Target, the FAD assembly factor SdhE from an alphaproteobacterium (possibly a single domain of it): MAGHMNRELLLKEVKYRASYRGTLELDNVCRSLLPHLESLDDAELAAIAELLQQGENHLMSWLVEGGDVPEEWQLQVGLVRHFFKNRDKAVA
Starting binder, a nanobody, numbered sequentially like the target: QVQLQESGGGLVQAGGSLRLSCAASGSLTDGDIAGWYRQAPGKQREFVAISKLGGTIYAGSVKGRFTISRDNAKNTVYLQMNSLEPEDTAVYYCNVDQGSGSYWGQGTQVTVSA

Folding the sequences together gives this model.
């Protein structure tokens, strides 16, 4: 899908998909994106939105369980995991 | 285990510039996420900038004034800070995330006087 034309709708979509996951573990990892969404440009937001549309089992494997990440998702998965790893340091 | 050492902090008047450096003891690769965070007195540590494959990301408060860069051959991450404001006063921390681990420096103080 081509990128979204409206940044406000894209932000709303990413916020929704990061906030409503099927497990607590995945929910916590994805919610770590929320403080940083305004810092992402439209291309990065669109890429994150596409990642968050992938199947729940895939996202669990990639983001929570440390499974192998397909090349096409490695950058987005890496970014989500980065913010998750650093969320506690930023709170302190 | 990667050890990080920041340098370049100091006292500067508002409107001035500083360049921070972060030397890493281990190899930096393009796949690593390198970044800067800061913590002002009484506040939570906050995101400033990261450099990753695909580009850079900046906090809104520093966009257009700060530039992150890196030289993997020298295992060094930089933060060029221009148009400094008193609100930029903080301890600045270097961060390198190599997937399996996230490593932090001890921090360098930046103080911006009115």
């Amino acid at each position: 899908m081509a990128g979204h034309m409206n940044r406000e709708l894209l932000l709303k979509e990413v916020k929704y998909r990061a906030s409503y996951r099927g497990t607590l573990e995945l929910d916590n990892v994805c919610r770590s994106l929320l403080p940083h969404l305004e810092s992402l440009d439209d291309a990065e937001l669109a890429a994150i939105a596409e990642l968050l549309q992938q199947g729940e089992n895939h996202l669990m494997s990639w983001l929570v369980e440390g499974g192998d990440v397909p090349e096409e998702w490695q950058l987005q998965v890496g970014l989500v995991r980065h913010f998750f790893k650093n969320r506690d340091k930023a709170v302190a | 285990q990667v050890q990080l050492q920041e340098s370049g902090g100091g006292l500067v008047q508002a409107g001035g510039s500083l360049r921070l450096s972060c030397a890493a003891s281990g190899s930096l690769t393009d796949g690593d996420i390198a970044g800067w965070y800061r913590q002002a007195p009484g506040k939570q540590r906050e995101f400033v900038a990261i450099s990753k494959l695909g580009g850079t990301i900046y906090a809104g408060s520093v966009k257009g004034r700060f530039t992150i860069s890196r030289d993997n051959a020298k295992n060094t991450v930089y933060l060029q800070m221009n148009s400094l404001e008193p609100e930029d006063t903080a301890v600045y921390y270097c961060n390198v995330d190599q997937g399996s681990g996230s490593y932090w420096g001890q921090g360098t103080q930046v103080t911006v006087s009115a």
Everything below, structures and outcomes alike, is computed; no laboratory measurement stands behind any predicted effect on binding.

Q: The first variant makes one change to the starting design, Asp97→Trp, in the binder's CDR3 loop. Does a large aromatic ring suit this spot?
A: No, the modelled interaction gets far weaker, and the starting design remains the baseline. There, Asp97 hydrogen-bonds to the target's His82, packs against His82 and Lys85, and forms a salt bridge with Lys85. Trp97 has no reliably predicted placement, so its own contacts can't be read. The likely cost is the negative charge that answers Lys85, which Trp cannot supply.

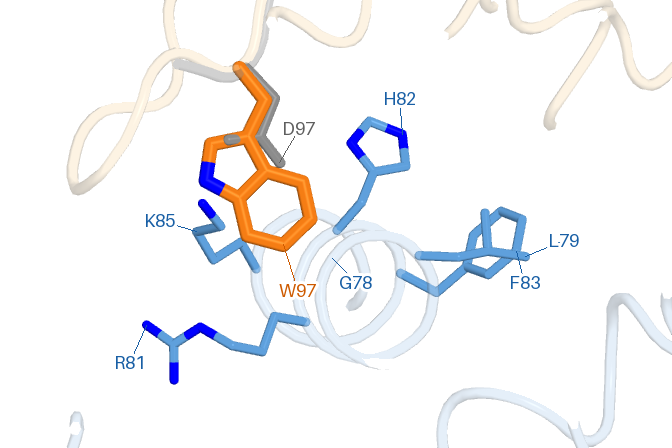
Asp97→Trp laid onto the earlier design's pose, with the old side chain gray, the new one orange, and target residues including His82, Phe83 and Lys85 blue. Here and below, any dashes link polar atoms that lie close in one sampled model; the discussion ignores those that don't recur across predictions.

Q: At the same CDR3 position, the next variant carries Asp97→Arg. What does swapping an acid for a base do?
A: It is computed to be strongly unfavorable, and the baseline does not move. Asp97 offers a negative charge to the target's Lys85 and a hydrogen bond to His82. Arg97 would bring a positive charge towards a lysine, so repulsion is a reasonable inference. The model gives no dependable position for the new side chain, which leaves the details open.

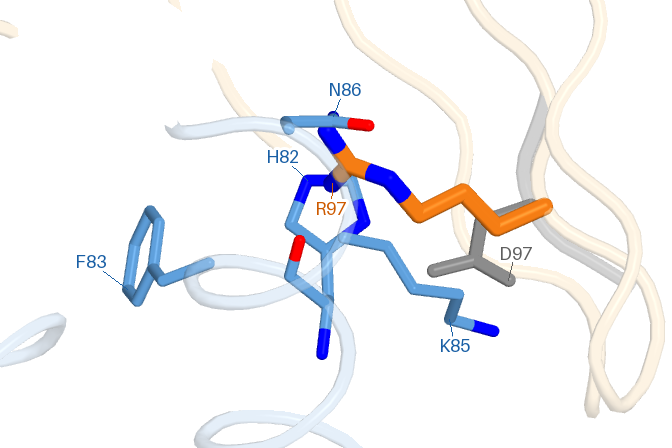
Asp97→Arg laid onto the earlier design's pose, with the target's His82, Phe83, Lys85 and Asn86.

Q: Further along CDR3, Ser100→Met replaces a small polar side chain with a long, greasy one. Is there anything for it to grip?
A: Apparently not: the predicted interaction is about the same, so the baseline is kept. Ser100 only grazes the target's Lys85, and Met100 makes no lasting contact with the target at all. A side chain with so little to do at the interface can plausibly be exchanged without much effect.

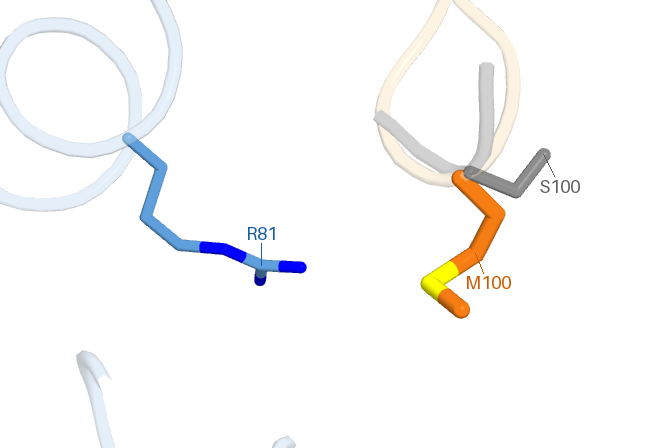
Ser100→Met, with the target's Arg81 nearby.

Q: Asn95→Asp, at the start of CDR3, alters little in size but adds a negative charge. How does this variant fare?
A: The modelled interaction becomes far weaker, and the baseline stays put. Asn95 lies close to the target's His82 and Asn86 without a firm contact to either. Asp95 is not placed with confidence, so no new contact can be blamed. Because the two side chains are so similar in size, the added charge is the likelier problem, though this remains an inference.

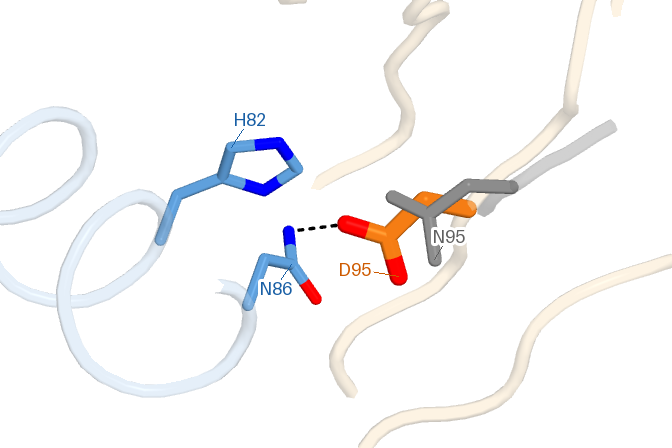
Asn95→Asp, with the target's His82 and Asn86.

Q: Back at position 97, Asp97→Ser installs a small, neutral side chain that can still hydrogen-bond. Is that enough?
A: Not quite; the change is computed to be unfavorable, and the baseline stands. Ser97 keeps the hydrogen bond to the target's His82 but loses the packing on His82 and Lys85, along with the salt bridge to Lys85. The result fits the idea that the acid's charge matters here, beyond its ability to hydrogen-bond.

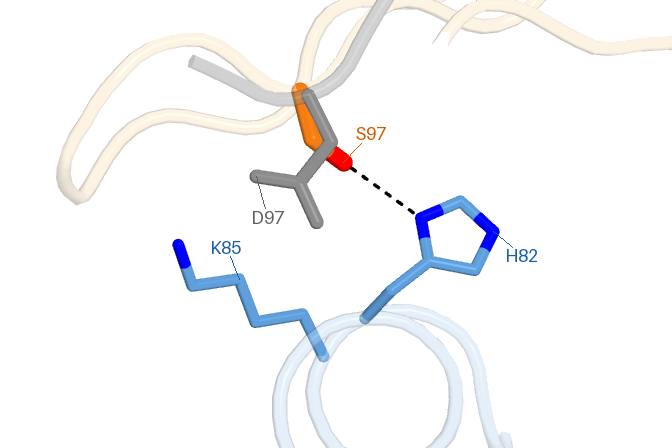
Asp97→Ser, with the target's His82 and Lys85.

Q: Near the end of CDR3, Ser102→Tyr trades a small hydroxyl side chain for an aromatic one that also carries a hydroxyl. What follows?
A: The modelled interaction gets stronger, and the variant with Tyr102 becomes the baseline. Ser102 hydrogen-bonds to the target's Asn86; Tyr102 keeps that bond and also packs on Lys85 and Asn86. Elsewhere, Tyr37 now packs on the target's Ala90, while Phe47 gives up Phe83 and Trp104 gives up its packing on Asn86. Tyr's larger surface plausibly helps, since it adds packing without sacrificing the polar contact.

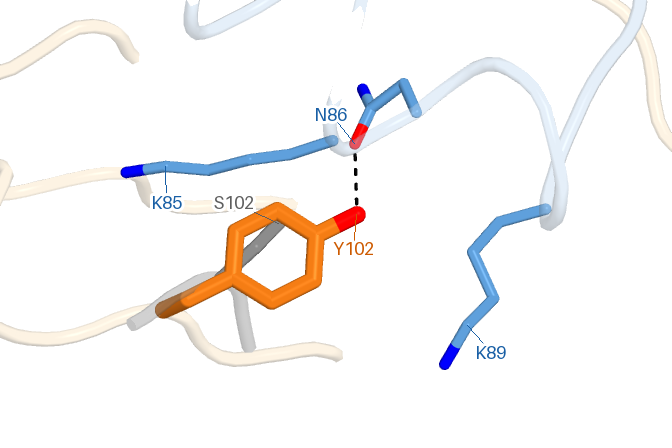
Ser102→Tyr, with the target's Lys85, Asn86 and Lys89.

Q: Two CDR3 changes now arrive together on the Tyr102 baseline: Asn95→Ser and Gly101→Asp. What does the pair do?
A: The pair is predicted to be highly unfavorable, and the Tyr102 design remains the baseline. Asn95 hydrogen-bonds to the target's Asn86 in this baseline, whereas Ser95 merely comes near His82. Neither Gly101 nor Asp101 holds a steady contact. Phe47 regains packing on Phe83 and Trp104 on Asn86, but Arg45 loses its contacts with Lys89 and Val91. The lost Asn95 bond may contribute, yet nothing here separates the two changes.

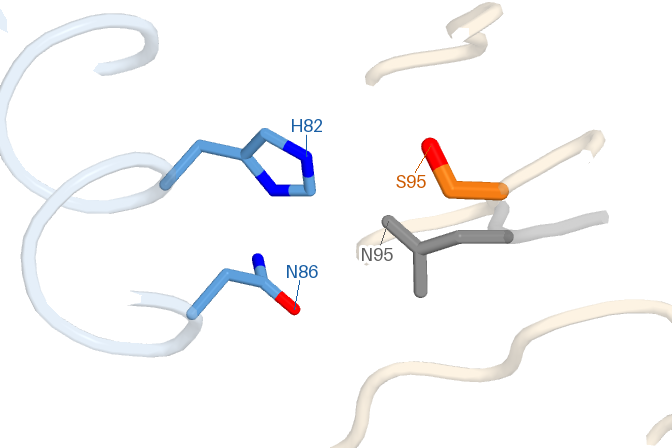
Asn95→Ser from the paired variant, with the target's His82 and Asn86.

Q: Another pair: Lys52→Glu reverses a charge in CDR2, while Tyr102→Ser restores the original CDR3 residue. Where does this variant land?
A: The modelled interaction gets stronger, so the baseline now carries Glu52 and Ser102. Lys52 had a salt bridge with the target's Glu44 and packed on Leu79. Glu52 instead packs on Leu75 and Gly78, and its side chain hydrogen-bonds to the backbone of Leu79. Ser102 keeps the bond to Asn86 and packing on Lys85, but not Tyr's packing on Asn86. The whole binder also shifts on the target, bringing Phe47 against Ser39 and Leu40. Credit therefore belongs to the combination, not to either change alone.

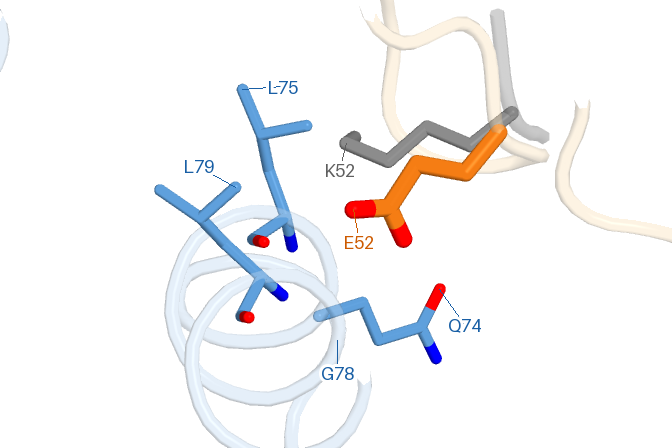
Lys52→Glu, with the old binder laid onto the new pose and the target's Gln74, Leu75, Gly78 and Leu79.

Q: Ile57→Leu, in CDR2, swaps one greasy side chain for another of the same size. Is it a harmless exchange?
A: Far from it: the predicted interaction is much weaker, and the baseline is unchanged. Ile57 packs on the target's Glu44, Leu75 and Leu79. Leu57 keeps Glu44 and Leu79 but loses Leu75, and Glu46 elsewhere loses its hydrogen bond to Ser39. With size and greasiness nearly equal, the shape of the side chain is the probable difference.

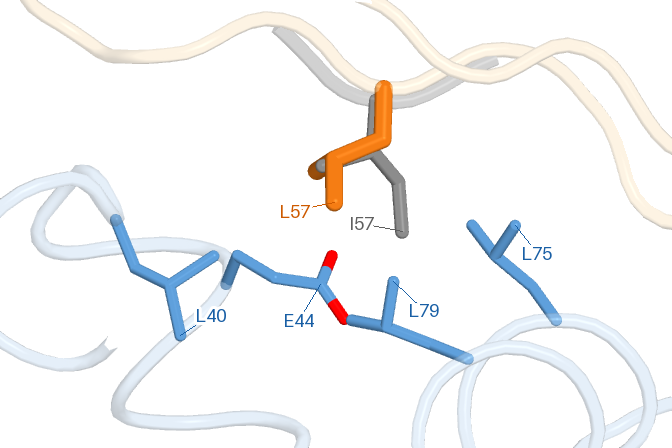
Ile57→Leu, with the target's Leu40, Glu44, Leu75 and Leu79.

Q: Two CDR2 changes come next, Gly54→Gln and Ile57→Tyr. Do longer side chains reach more of the target to good effect?
A: They reach more, but the modelled interaction still gets weaker, and the baseline holds. Gly54 just skims the target's Leu75; Gln54 hydrogen-bonds to Gln74 and packs on Gln74 and Leu75. Tyr57 retains all of Ile57's packing, on Glu44, Leu75 and Leu79. The listed contacts do not explain the loss, and the two changes are not separated.

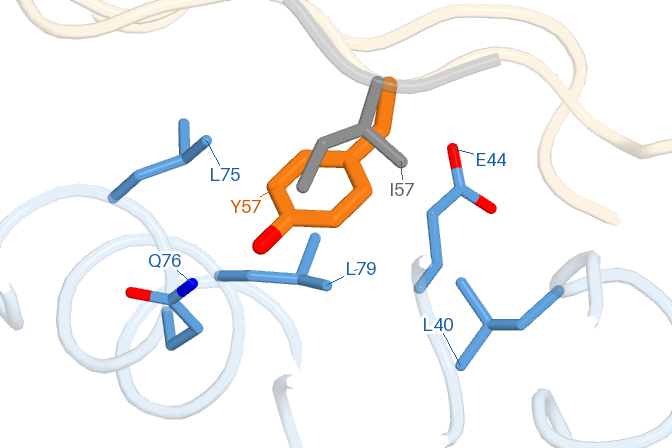
Ile57→Tyr from the paired variant, with the target's Leu40, Glu44, Leu75, Gln76 and Leu79.

Q: Glu52→His revisits the CDR2 position that recently changed. Does the acid have to be there?
A: Seemingly not, as the prediction is essentially level; the baseline keeps Glu52. His52 still packs on the target's Leu75 but loses Gly78 and the hydrogen bond to the backbone of Leu79. Other residues rearrange: Ile33 gains Gly78, Ile50 exchanges Phe83 for Leu79, and Leu53 gains Gln74. These gains may offset the losses.

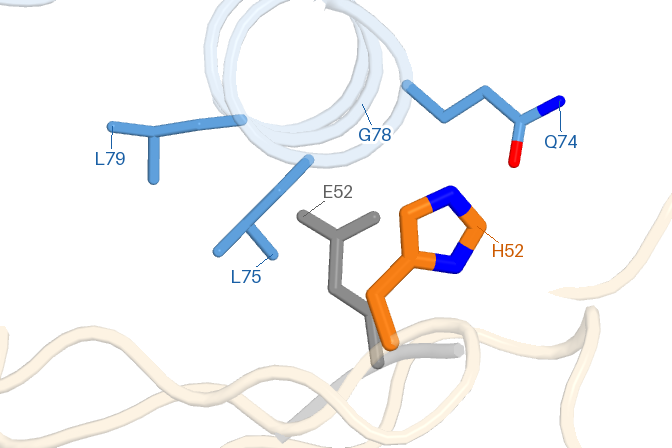
Glu52→His, with the target's Gln74, Leu75, Gly78 and Leu79.

Q: Now Glu52→Trp in CDR2 is joined by Gly101→Asp in CDR3. How is the pair predicted to behave?
A: Very unfavorably, so the baseline is retained. Trp52 packs on the target's Leu75 but lacks Glu52's contacts with Gly78 and the backbone of Leu79. Asp101, like Gly101, does no more than brush Lys85. Ile57 also loses Leu75. His52 had similarly reduced contacts at little cost, so those losses alone are not a sufficient explanation, and the blame cannot be divided between the two changes.

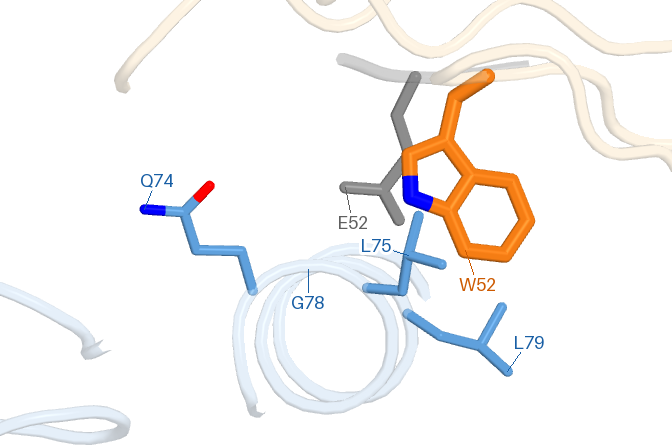
Glu52→Trp from the paired variant, with the target's Gln74, Leu75, Gly78 and Leu79.

Q: Asp97→Gly strips the CDR3 side chain away altogether. What is left without it?
A: A weaker modelled interaction, and an unchanged baseline. In the current pose Asp97 hydrogen-bonds to the target's His82 and Asn86; Gly97 only grazes Lys85. Asn95 picks up a bond to Asn86, but Trp104 loses its own. Without a side chain, Gly cannot provide the acid's charge or its hydrogen bonds, which plausibly accounts for the loss.

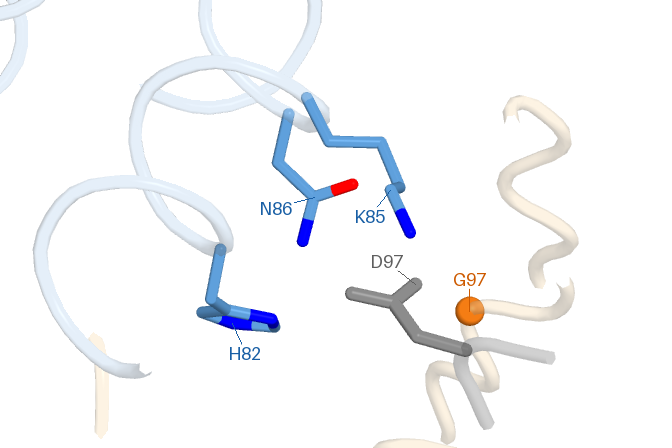
Asp97→Gly, with the target's His82, Lys85 and Asn86.

Q: The next variant combines Ile50→Asp in CDR2 with Gly101→Ser in CDR3. Can an acid stand in for a greasy residue here?
A: The combination is computed to be strongly unfavorable, and the baseline remains. Ile50 packs on the target's His82 and Phe83, while Gly101 scarcely meets Lys85. Neither replacement has a trustworthy predicted placement. Putting a charge beside Phe83 is a likely penalty, but Gly101→Ser is present too, so its share is unknown.

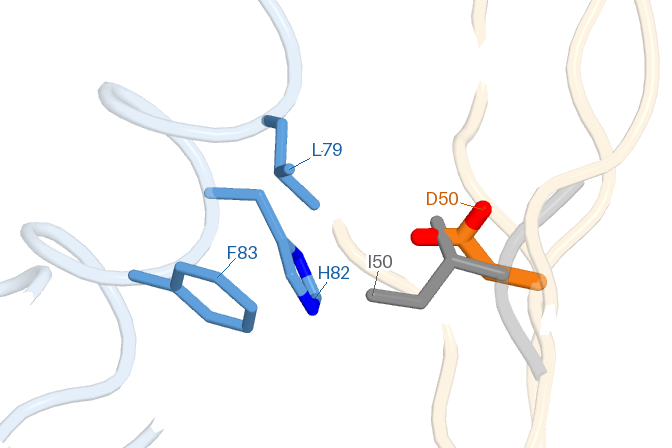
Ile50→Asp laid onto the earlier design's pose, with the target's Leu79, His82 and Phe83.

Q: Thr56→Gln lengthens a polar side chain in CDR2. Does the extra reach matter?
A: Hardly: the predicted interaction stays about the same, and so does the baseline. Both Thr56 and Gln56 are only marginally in touch with the target's Leu75. Around them, Asn95 gains a hydrogen bond to Asn86, while Glu46 loses Ser39 and Ile50 loses Phe83. A residue at the margin of the interface may simply have little influence.

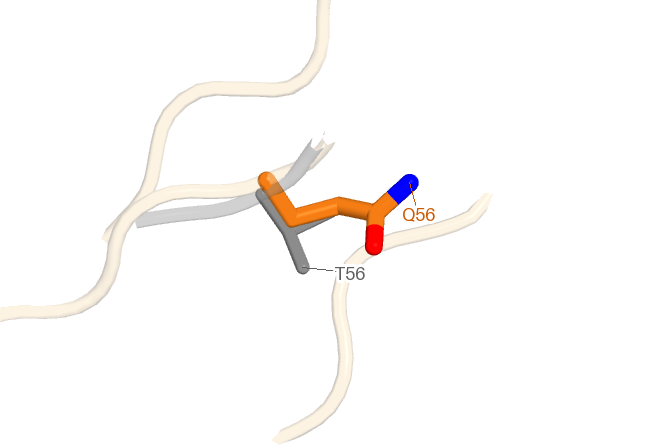
Thr56→Gln, with no target residue close enough to be drawn.

Q: Ile33→Leu, in CDR1, is another swap between greasy side chains of equal size. What happens at this position?
A: Very little; the prediction is nearly identical, and Ile33 stays in the baseline. Either side chain packs on the target's His82. The backbone hydrogen bond to Lys85 passes from Gln98 to Gly99. Preserved hydrophobic packing is a sufficient explanation for the small effect.

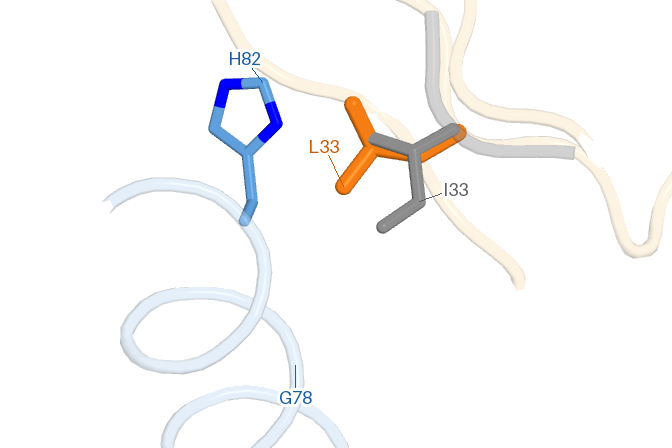
Ile33→Leu, with the target's Gly78 and His82.

Q: Asp97→Leu tests a greasy side chain in CDR3. Can packing replace polar contacts?
A: Not according to the model, in which the interaction gets far weaker; the baseline keeps Asp97. Leu97 packs on the target's His82 and Lys85 but gives up the hydrogen bonds to His82 and Asn86. Phe47 also loses Ser39, and Ile50 loses Phe83. Leu's inability to offer charge or hydrogen bonds near Lys85 is the probable reason.

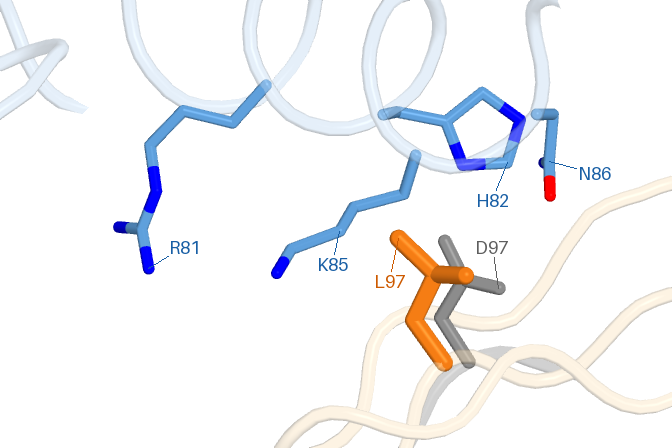
Asp97→Leu, with the target's Arg81, His82, Lys85 and Asn86.

Q: Ile57→Asn puts a polar amide into CDR2's greasy contact. How does it compare?
A: It is predicted to be much worse, leaving the baseline as it was. Asn57 still packs on the target's Leu75 and Leu79 but loses Ile57's contact with Glu44. A polar side chain is probably a poor partner for those leucines, even where it continues to touch them.

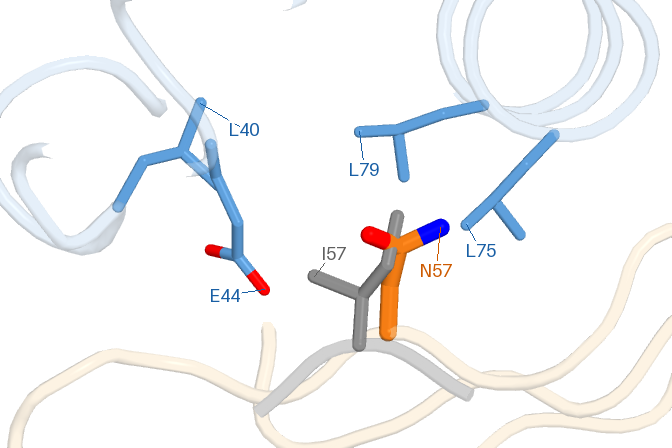
Ile57→Asn, with the target's Leu40, Glu44, Leu75 and Leu79.

Q: Asn95→Ser returns, this time alone and on the baseline with Glu52 and Ser102. Does it behave differently?
A: Yes, the modelled interaction gets stronger, and Ser95 joins the baseline. Asn95 lies near the target's His82 and Asn86; Ser95 stays near His82 only. Phe47 and Ile50 gain packing on Leu79, though Ile50 loses Phe83 and Glu46 loses Ser39. The smaller side chain may allow this resettling, but the contacts do not prove it.

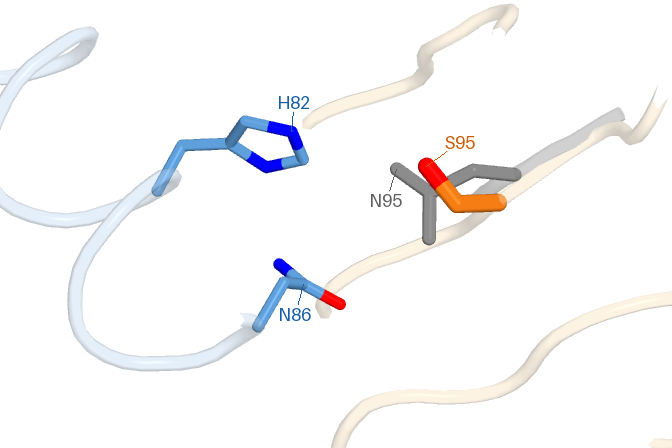
Asn95→Ser, with the target's His82 and Asn86.

This last variant is the best overall, differing from the starting design by Lys52→Glu and Asn95→Ser. Its interaction is predicted to be far stronger than the starting design's, with a confidently modelled interface.
Final design: QVQLQESGGGLVQAGGSLRLSCAASGSLTDGDIAGWYRQAPGKQREFVAISELGGTIYAGSVKGRFTISRDNAKNTVYLQMNSLEPEDTAVYYCSVDQGSGSYWGQGTQVTVSA

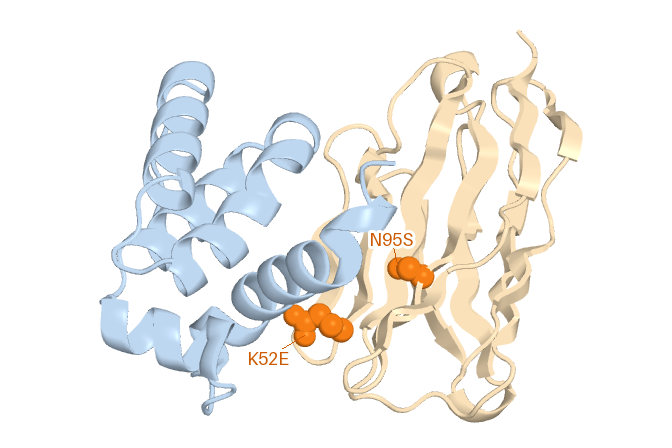
The whole final complex, with the target pale blue, the binder pale orange, and the side chains that differ from the start as orange spheres.

Q: What, then, do the predictions favor in a binder for this target?
A: They favor an acid at binder position 97, facing the target's His82, Lys85 and Asn86: every replacement tried there is predicted to be weaker, with Trp, Arg and Leu worse than Ser or Gly. At position 57 they favor Ile, packed against Glu44, Leu75 and Leu79. Leu and Asn both do badly there, and Tyr does poorly in a pair. Position 33 accepts Ile or Leu against His82. Position 50 appears to want a greasy side chain near Leu79 and His82, although its one acidic replacement was tested alongside another change.

Position 95 favors small, neutral Ser over Asn in the final setting, and Asp is best avoided. Position 52 accepts Glu or His; Trp is doubtful, having been tried only with Gly101→Asp. At 102, Ser and Tyr can both serve, each bonding to Asn86. Gly101 is best left alone for now, since its replacements appear only in unfavorable pairs and were never isolated. Positions 56 and 100 seem to matter little. The broad lesson is to match Lys85 with negative charge, fit greasy side chains closely to the leucines, and not assume that more contacts mean stronger predicted binding.